# Exploring a nanobody interface on a Desulfovibrionaceae protein

The target was a protein, or possibly one domain of a protein, from the bacterial family Desulfovibrionaceae.

Target sequence: MGYRSDVGLALTQAAVQTLNEKMNALDKTSEAFAVITDFFAYADKHFEDTDSGSEVYLWEHLKWYEEFPDVGFIEHLLAELDWDDFLFIRIGEELEDIDTRGSFWDNPFDLGISRSIVISDPND

The binder was a 116-residue nanobody.

Starting sequence: EVQLVESGGGLVQAGGSLRLFCAASGFTLSDYETAWLRQAPGKRREWVALIRPDGIIRYADSVKDRFTISRDNAKNTVSLQMNSLKPEDTAIYFCARRDLYVPALWGQGTQVTVSS

In silico complex, binder last:
Amino acid sequence: MGYRSDVGLALTQAAVQTLNEKMNALDKTSEAFAVITDFFAYADKHFEDTDSGSEVYLWEHLKWYEEFPDVGFIEHLLAELDWDDFLFIRIGEELEDIDTRGSFWDNPFDLGISRSIVISDPND
Amino acid sequence: EVQLVESGGGLVQAGGSLRLFCAASGFTLSDYETAWLRQAPGKRREWVALIRPDGIIRYADSVKDRFTISRDNAKNTVSLQMNSLKPEDTAIYFCARRDLYVPALWGQGTQVTVSS
Repeated sequence: MGYRSDVGLALTQAAVQTLNEKMNALDKTSEAFAVITDFFAYADKHFEDTDSGSEVYLWEHLKWYEEFPDVGFIEHLLAELDWDDFLFIRIGEELEDIDTRGSFWDNPFDLGISRSIVISDPND
Repeated sequence: EVQLVESGGGLVQAGGSLRLFCAASGFTLSDYETAWLRQAPGKRREWVALIRPDGIIRYADSVKDRFTISRDNAKNTVSLQMNSLKPEDTAIYFCARRDLYVPALWGQGTQVTVSS
């Protein structure tokens, strides 16, 4: 099954433009292009704030290994972006495994972490 | 009664210095990432500096080498030493605590005005 992470990424309009530029610069005949394109297209959630042009993505239960083309693309994108232009949160399976980068503190999506206690009724 | 209160703002001549303070009540500052942000009239709020619980510090490029963030755990305060001030530094300065489980906690802000 492998170690899984949930990943949230909020981007300013400027960062979305940079994302689109880097996507357009990819070799469209490569397997990497297909993997990266699918990664963004099949995010578990993707919202746009029409007033600011900001966007947010959520990916759940994914393997986050830097050798993967989609993960590597994100890592290079974040390294290029100004810290004002994104908020990145990755949480792993262990409670202390939290990786937070960026300073888009007033993003309109309230990107954050939620914790809850889960129960179920065995008779349902 | 969880809150952040900024102080130390004022009017200063270009090239001058100011020190801002952020006092926290109701929680321990060193458990959280704390930042200074600023907002000039008609512009969106921008990040200035941050300090993490583990002591890692980062600065925006525009203030690097001029501003210094520090934390005094005994007083439960964060401060921003601002040197070599420019008219472009004129803004309302906010202290904020990043809280990934709830919306970030913001102070009310303190005005800094740098005259040329």

The site on the target included helical residues W83 and D84, strand residues such as L87, I89 and T100, and a loop stretch containing W105, I113 and R115. Numbering runs sequentially along each chain rather than following an antibody scheme.

All structures and binding outcomes here were computed, and none was measured. Each variant was compared with the parent sequence, meaning the best design up to that point.

## R to Q at position 97

Binder R97, in CDR3, only grazed target W105. With glutamine there, the predicted interaction weakened, and the parent was kept. The variant had no reliable pose. So marginal a contact does not explain the loss, though arginine may have supported the loop's shape.

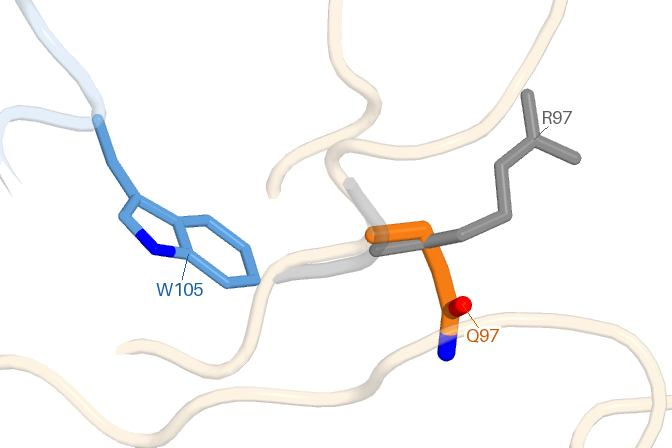
R to Q at position 97 near target W105, overlaid on the parent's pose, with the old side chain gray, the new one orange and target residues blue. Dashes in these pictures mark polar contacts in a single prediction; the discussion ignores those that don't recur across predictions.

## Y to W at position 101

Binder Y101, also in CDR3, lay against target I113 and R115. The tryptophan variant was predicted to bind about as tightly and was not adopted. The larger ring kept both contacts and reached target S114, while binder V102 gained a backbone hydrogen bond with target I113. Apparently there was room for extra bulk but little reward.

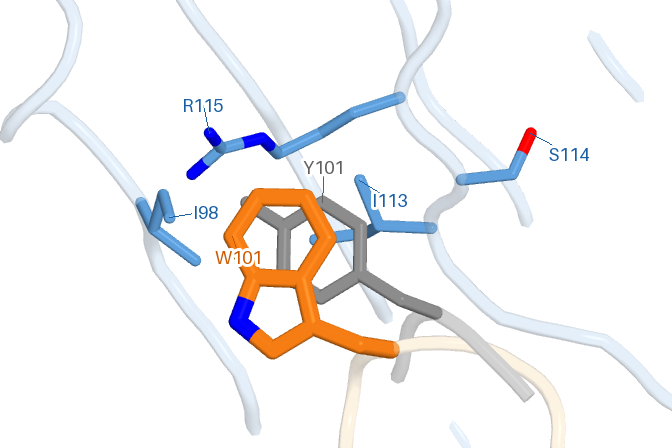
Y to W at position 101, with target I113, S114 and R115.

## R to G at position 98

In CDR3, binder R98 hydrogen-bonded to the backbone of target G102 and rested against target W105. The computed verdict on glycine was an impaired binder, so the parent stayed. No convincing pose emerged. Removing the side chain probably cost both interactions and may have loosened the loop.

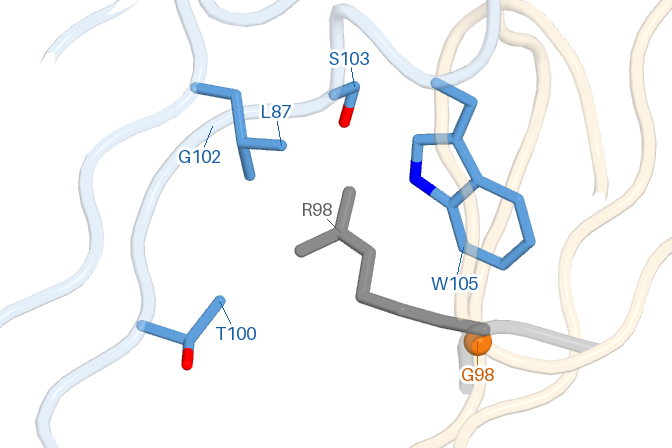
R to G at position 98, overlaid on the parent's pose, with target G102 and W105.

## R to Y at position 52

Binder R52, in CDR2, made a hydrogen bond to the backbone of target T100. Tyrosine decreased the predicted affinity and was dropped. The complex could not be placed reliably, perhaps because a rigid ring cannot reproduce arginine's flexible reach and charge.

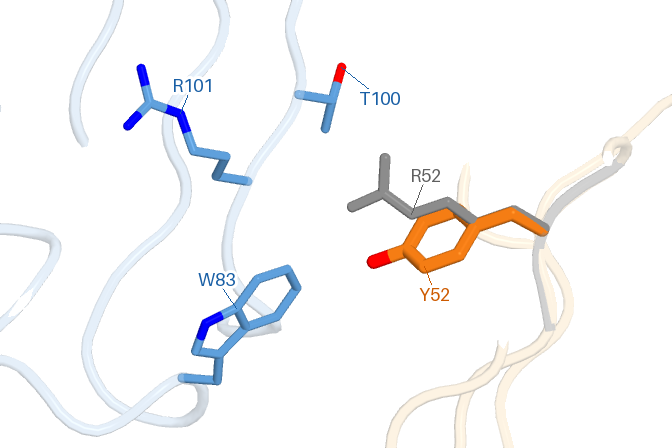
R to Y at position 52, overlaid on the parent's pose, with target W83 and T100.

## R to S at position 52

This substitution put a small polar residue in place of the same arginine, the partner of target T100. The modelled hold loosened, and R52 was retained. Again the pose was uncertain. With both a bulky and a small replacement falling short, size alone seemed an unlikely explanation.

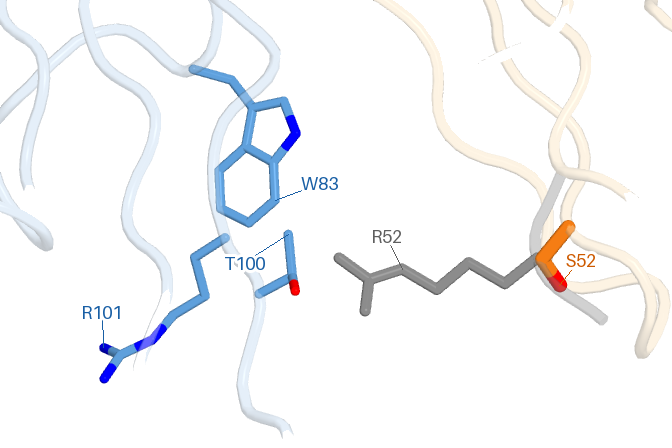
R to S at position 52, with target W83, T100 and R101.

## A to M at position 35

Binder A35, in CDR1, sat against target W105. Once methionine replaced it, the predicted interaction was undermined, and the parent stood. There was no dependable pose. The longer side chain plausibly intruded on space needed by the target's tryptophan.

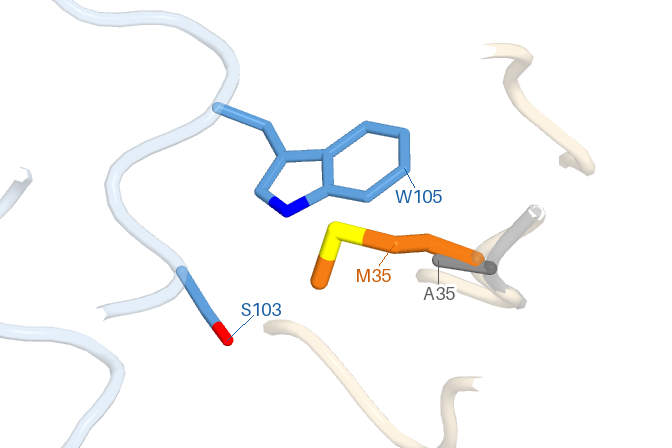
A to M at position 35, overlaid on the parent's pose, with target S103 and W105.

## L to Y at position 50

Binder L50, in CDR2, just brushed target W83 and S103. With tyrosine, the nanobody was predicted to bind far more tightly, and this variant became the parent sequence.

Y50 packed against target W83, D84, S103 and W105. Elsewhere, binder W47 gained contact with target D106, binder R58 formed a salt bridge with target D82, and binder V102 made a backbone hydrogen bond with target I113. The ring likely filled space that leucine had left open, with a hydroxyl suited to the polar surroundings.

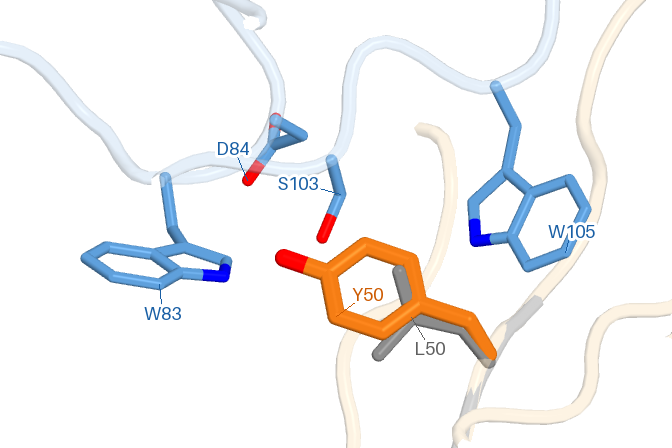
L to Y at position 50, with the old binder overlaid on the new pose beside target W83, D84, S103 and W105.

## R to K at position 58

Binder R58, in CDR2, formed salt bridges with target D82 and D84. The lysine variant came out as a weaker binder in the prediction and was set aside.

K58 kept both bridges and packed against D84. Binder E33 and L100 gained hydrogen bonds to target W83 and I113, respectively, while binder Y50 lost target S103. These changes do not clearly explain the result, though arginine's broad guanidinium group may engage paired carboxylates better.

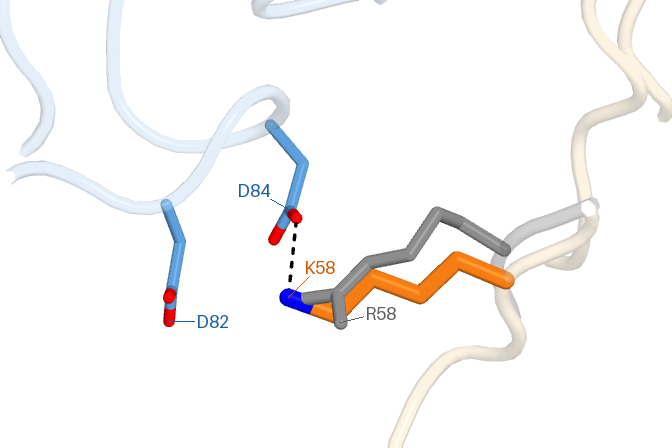
R to K at position 58, with target D82 and D84.

## A to G at position 35

This substitution removed the methyl group that binder A35 presented to target W105. Predicted affinity fell sharply, so alanine stayed. No trustworthy pose was found. Taken with methionine, this suggested a close fit in which glycine left a gap or made the backbone too flexible.

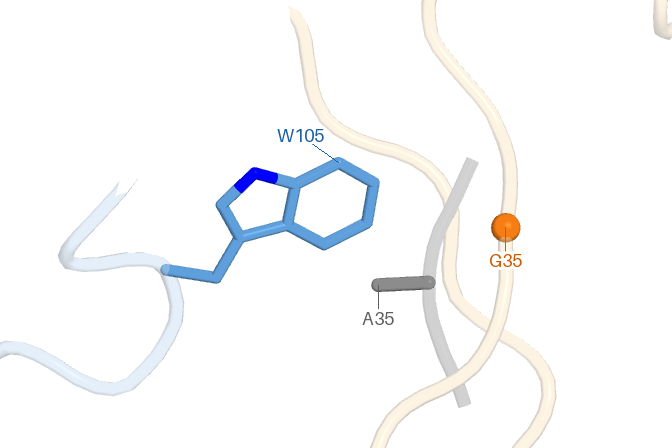
A to G at position 35, with target W105.

## Y to L at position 101

Binder Y101 still lay against target I113 and R115. With leucine in its place, the modelled grip held about steady, and the parent was unchanged. L101 kept both contacts, while binder L100 gained target T100 and binder R98 lost its packing against target S103. An aromatic ring seemed unnecessary here.

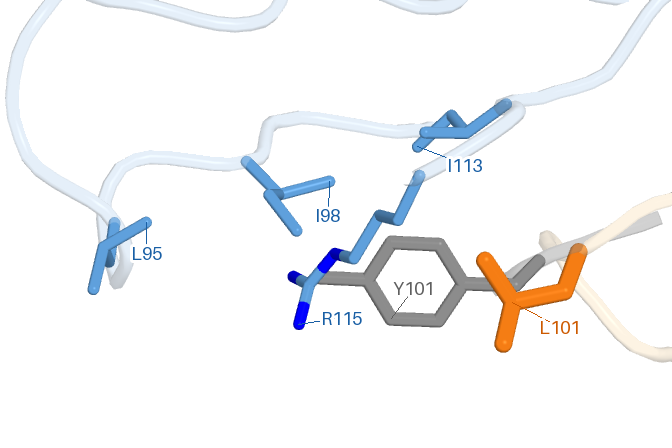
Y to L at position 101, with target I113 and R115.

## R to Y at position 52, alongside Y50

In the current parent, binder R52 leaned against target W83. Once tyrosine was introduced, the predicted interaction was severely weakened, and the variant was discarded. It gave no reliable pose. Arginine had now been preferred in two settings, here perhaps because its positive charge suited the aromatic ring and the acidic surface nearby.

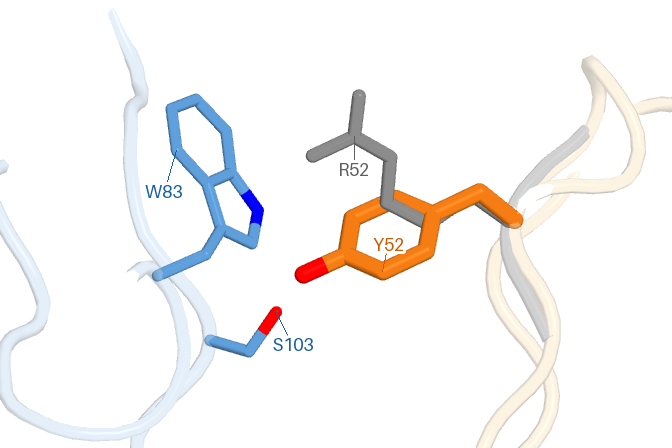
R to Y at position 52, overlaid on the parent's pose, with target W83 and S103.

## P to H at position 103

Binder P103, in CDR3, had no consistent contact with the target. The histidine variant was expected to bind more tightly and became the new parent.

H103 hydrogen-bonded to the backbone of target I113. Binder V102 lost its own backbone bond to that residue but gained packing against target I89, and binder W47 lost contact with target W105. Histidine probably helped by supplying a compact hydrogen-bonding partner where proline could donate no such bond.

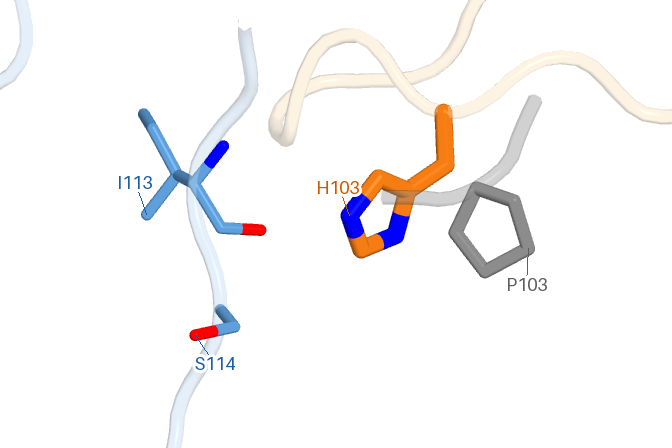
P to H at position 103, with target I113 and S114.

## R to Y at position 98

Binder R98 now bonded to the backbone of target S103 and lay against S103 and W105. The computed verdict on tyrosine was a badly impaired binder, and the parent remained. The pose was unresolved. A ring could offer packing, but probably not arginine's hydrogen-bond geometry.

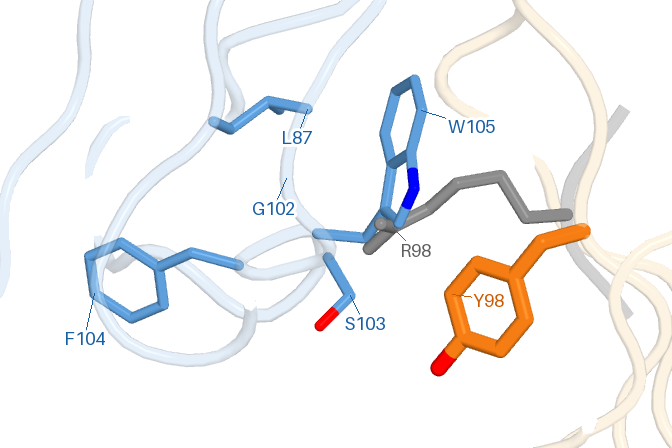
R to Y at position 98, with target S103, F104 and W105.

## L to E at position 100

Binder L100, in CDR3, packed against target I98. Glutamate increased the predicted affinity and was carried forward.

E100 made only glancing contact with target I98 and I113. Binder R98 gained packing against target L87, while target S103 lost a hydrogen bond from binder E33 and packing from binder Y50 and R98. The contacts offer no clear explanation, although the loop may have settled differently with a polar residue here.

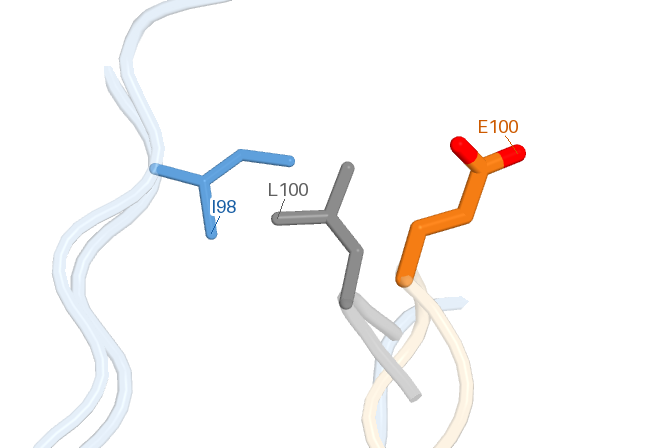
L to E at position 100, with target I98.

## R to K at position 98

In this parent, binder R98 packed against target L87 and W105 and bonded to the backbones of target S103 and F104. With lysine, the modelled hold loosened, so arginine was kept.

K98 retained the S103 bond and W105 contact but lacked those with F104 and L87. Binder E33 and Y50 regained their contacts with target S103. Positive charge alone seemed insufficient, probably because lysine's single amine cannot span the backbone as a guanidinium can.

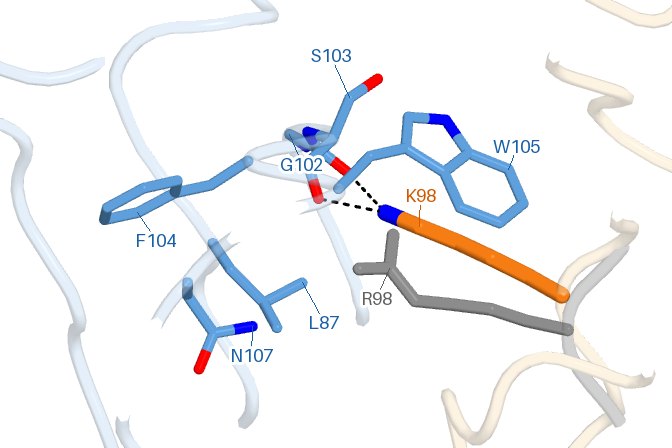
R to K at position 98, with target L87, S103, F104 and W105.

## R to Y at position 98, alongside E100

Here tyrosine replaced an arginine that touched target L87, S103, F104 and W105. The predicted interaction was greatly undermined, and the substitution was rejected. As before, no credible pose appeared, suggesting that the neighboring glutamate had not made the ring any more suitable.

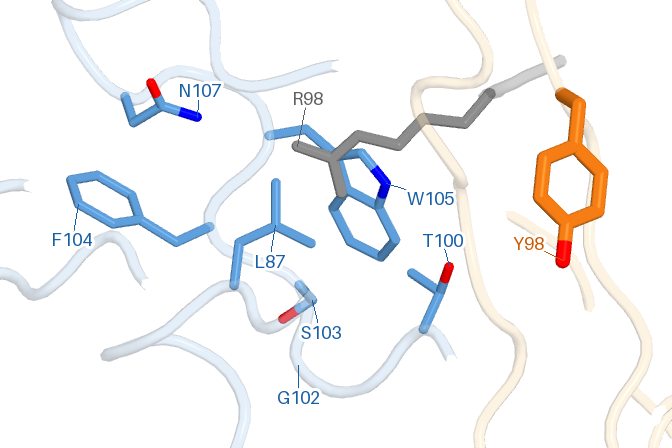
R to Y at position 98, with target L87, S103, F104 and W105.

## R to L at position 98

Leucine offered a purely nonpolar alternative to binder R98, with its two bonds to the target backbone and packing against target L87 and W105. This variant was predicted to bind much less tightly and was not kept. Its placement was uncertain. Like the other replacements, leucine presumably could not combine long reach, packing and hydrogen bonding as arginine did.

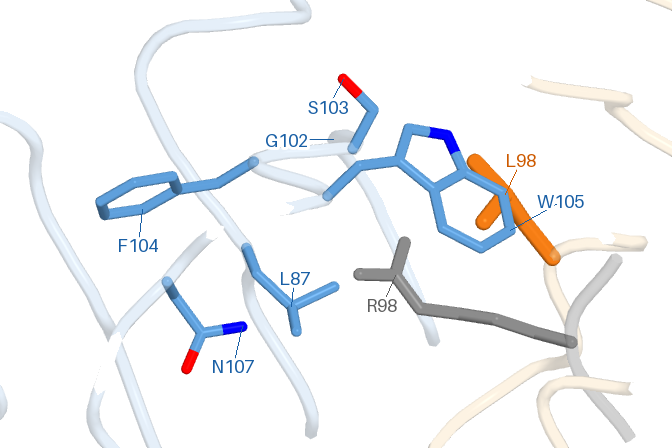
R to L at position 98, overlaid on the parent's pose, with target L87, S103, F104 and W105.

## Y to D at position 101

Binder Y101 touched target I113 and R115 and now shared a backbone hydrogen bond with I113. The aspartate variant was computed to be a roughly equivalent binder, leaving the parent in place.

D101 preserved those contacts and added a salt bridge with target R115, while binder H103 gained contact with target G112. The bridge may only have offset the cost of shedding water, and the backbone bond needed no particular side chain.

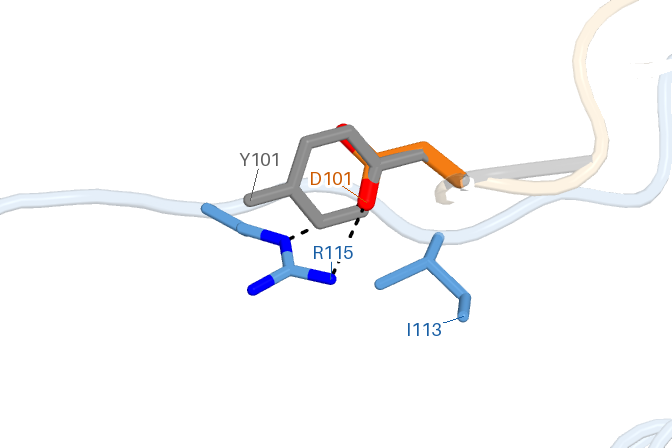
Y to D at position 101, with target I113 and R115.

## H to Y at position 103

Binder H103 hydrogen-bonded to the backbone of target I113. Tyrosine greatly decreased the predicted affinity, and histidine was retained. The variant yielded no dependable pose. The longer ring may have crowded the target's loop or put its hydroxyl in the wrong place for that bond.

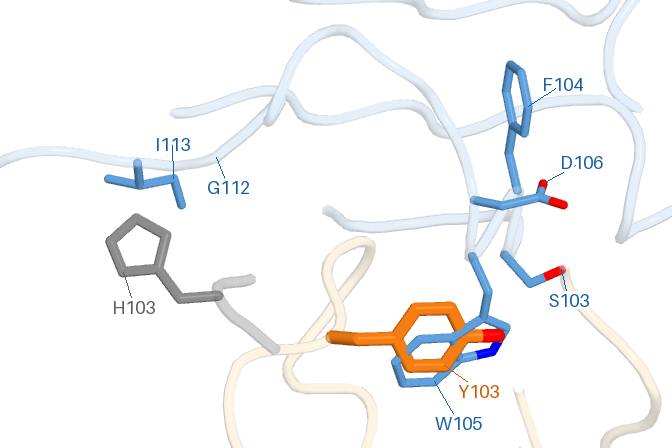
H to Y at position 103, overlaid on the parent's pose, with target W105, G112 and I113.

## What this target wants from a binder

The best design carried three substitutions: L to Y at position 50, P to H at position 103 and L to E at position 100. It was predicted to bind far better than the starting nanobody, with a confidently modelled interface.

Final sequence: EVQLVESGGGLVQAGGSLRLFCAASGFTLSDYETAWLRQAPGKRREWVAYIRPDGIIRYADSVKDRFTISRDNAKNTVSLQMNSLKPEDTAIYFCARRDEYVHALWGQGTQVTVSS

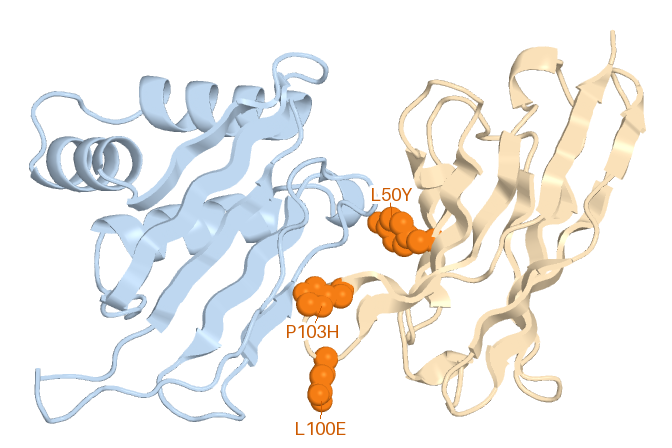
The final complex, with the target pale blue, the binder pale orange and side chains that differ from the start as orange spheres.

The predictions favored a close fit around target W105, supplied by binder E33, A35, L37, A96 and R98. At binder position 35, alanine beat both a larger and a smaller residue. At position 98, arginine paired packing with hydrogen bonds to the target backbone, and glycine, tyrosine, leucine and even lysine all fared worse.

Around target D82, W83 and D84, the predictions favored aromatic and arginine side chains. Binder Y50, which brought the largest single gain, packed against W83 and hydrogen-bonded to D84. Binder R52 lay against W83, while R58 bridged the two aspartates. Binder W47 and R44 added contacts with acidic target residues, though neither was varied.

Near target I113, the predictions favored histidine at binder position 103, beside the nonpolar packing of binder V102. Binder position 101 tolerated aromatic, aliphatic and acidic residues alike, and position 100 preferred glutamate to leucine for unclear reasons. The changes to avoid, on these predictions, were resizing binder A35, putting tyrosine at binder position 103, and replacing the binder's arginines at positions 52, 58, 97 or 98.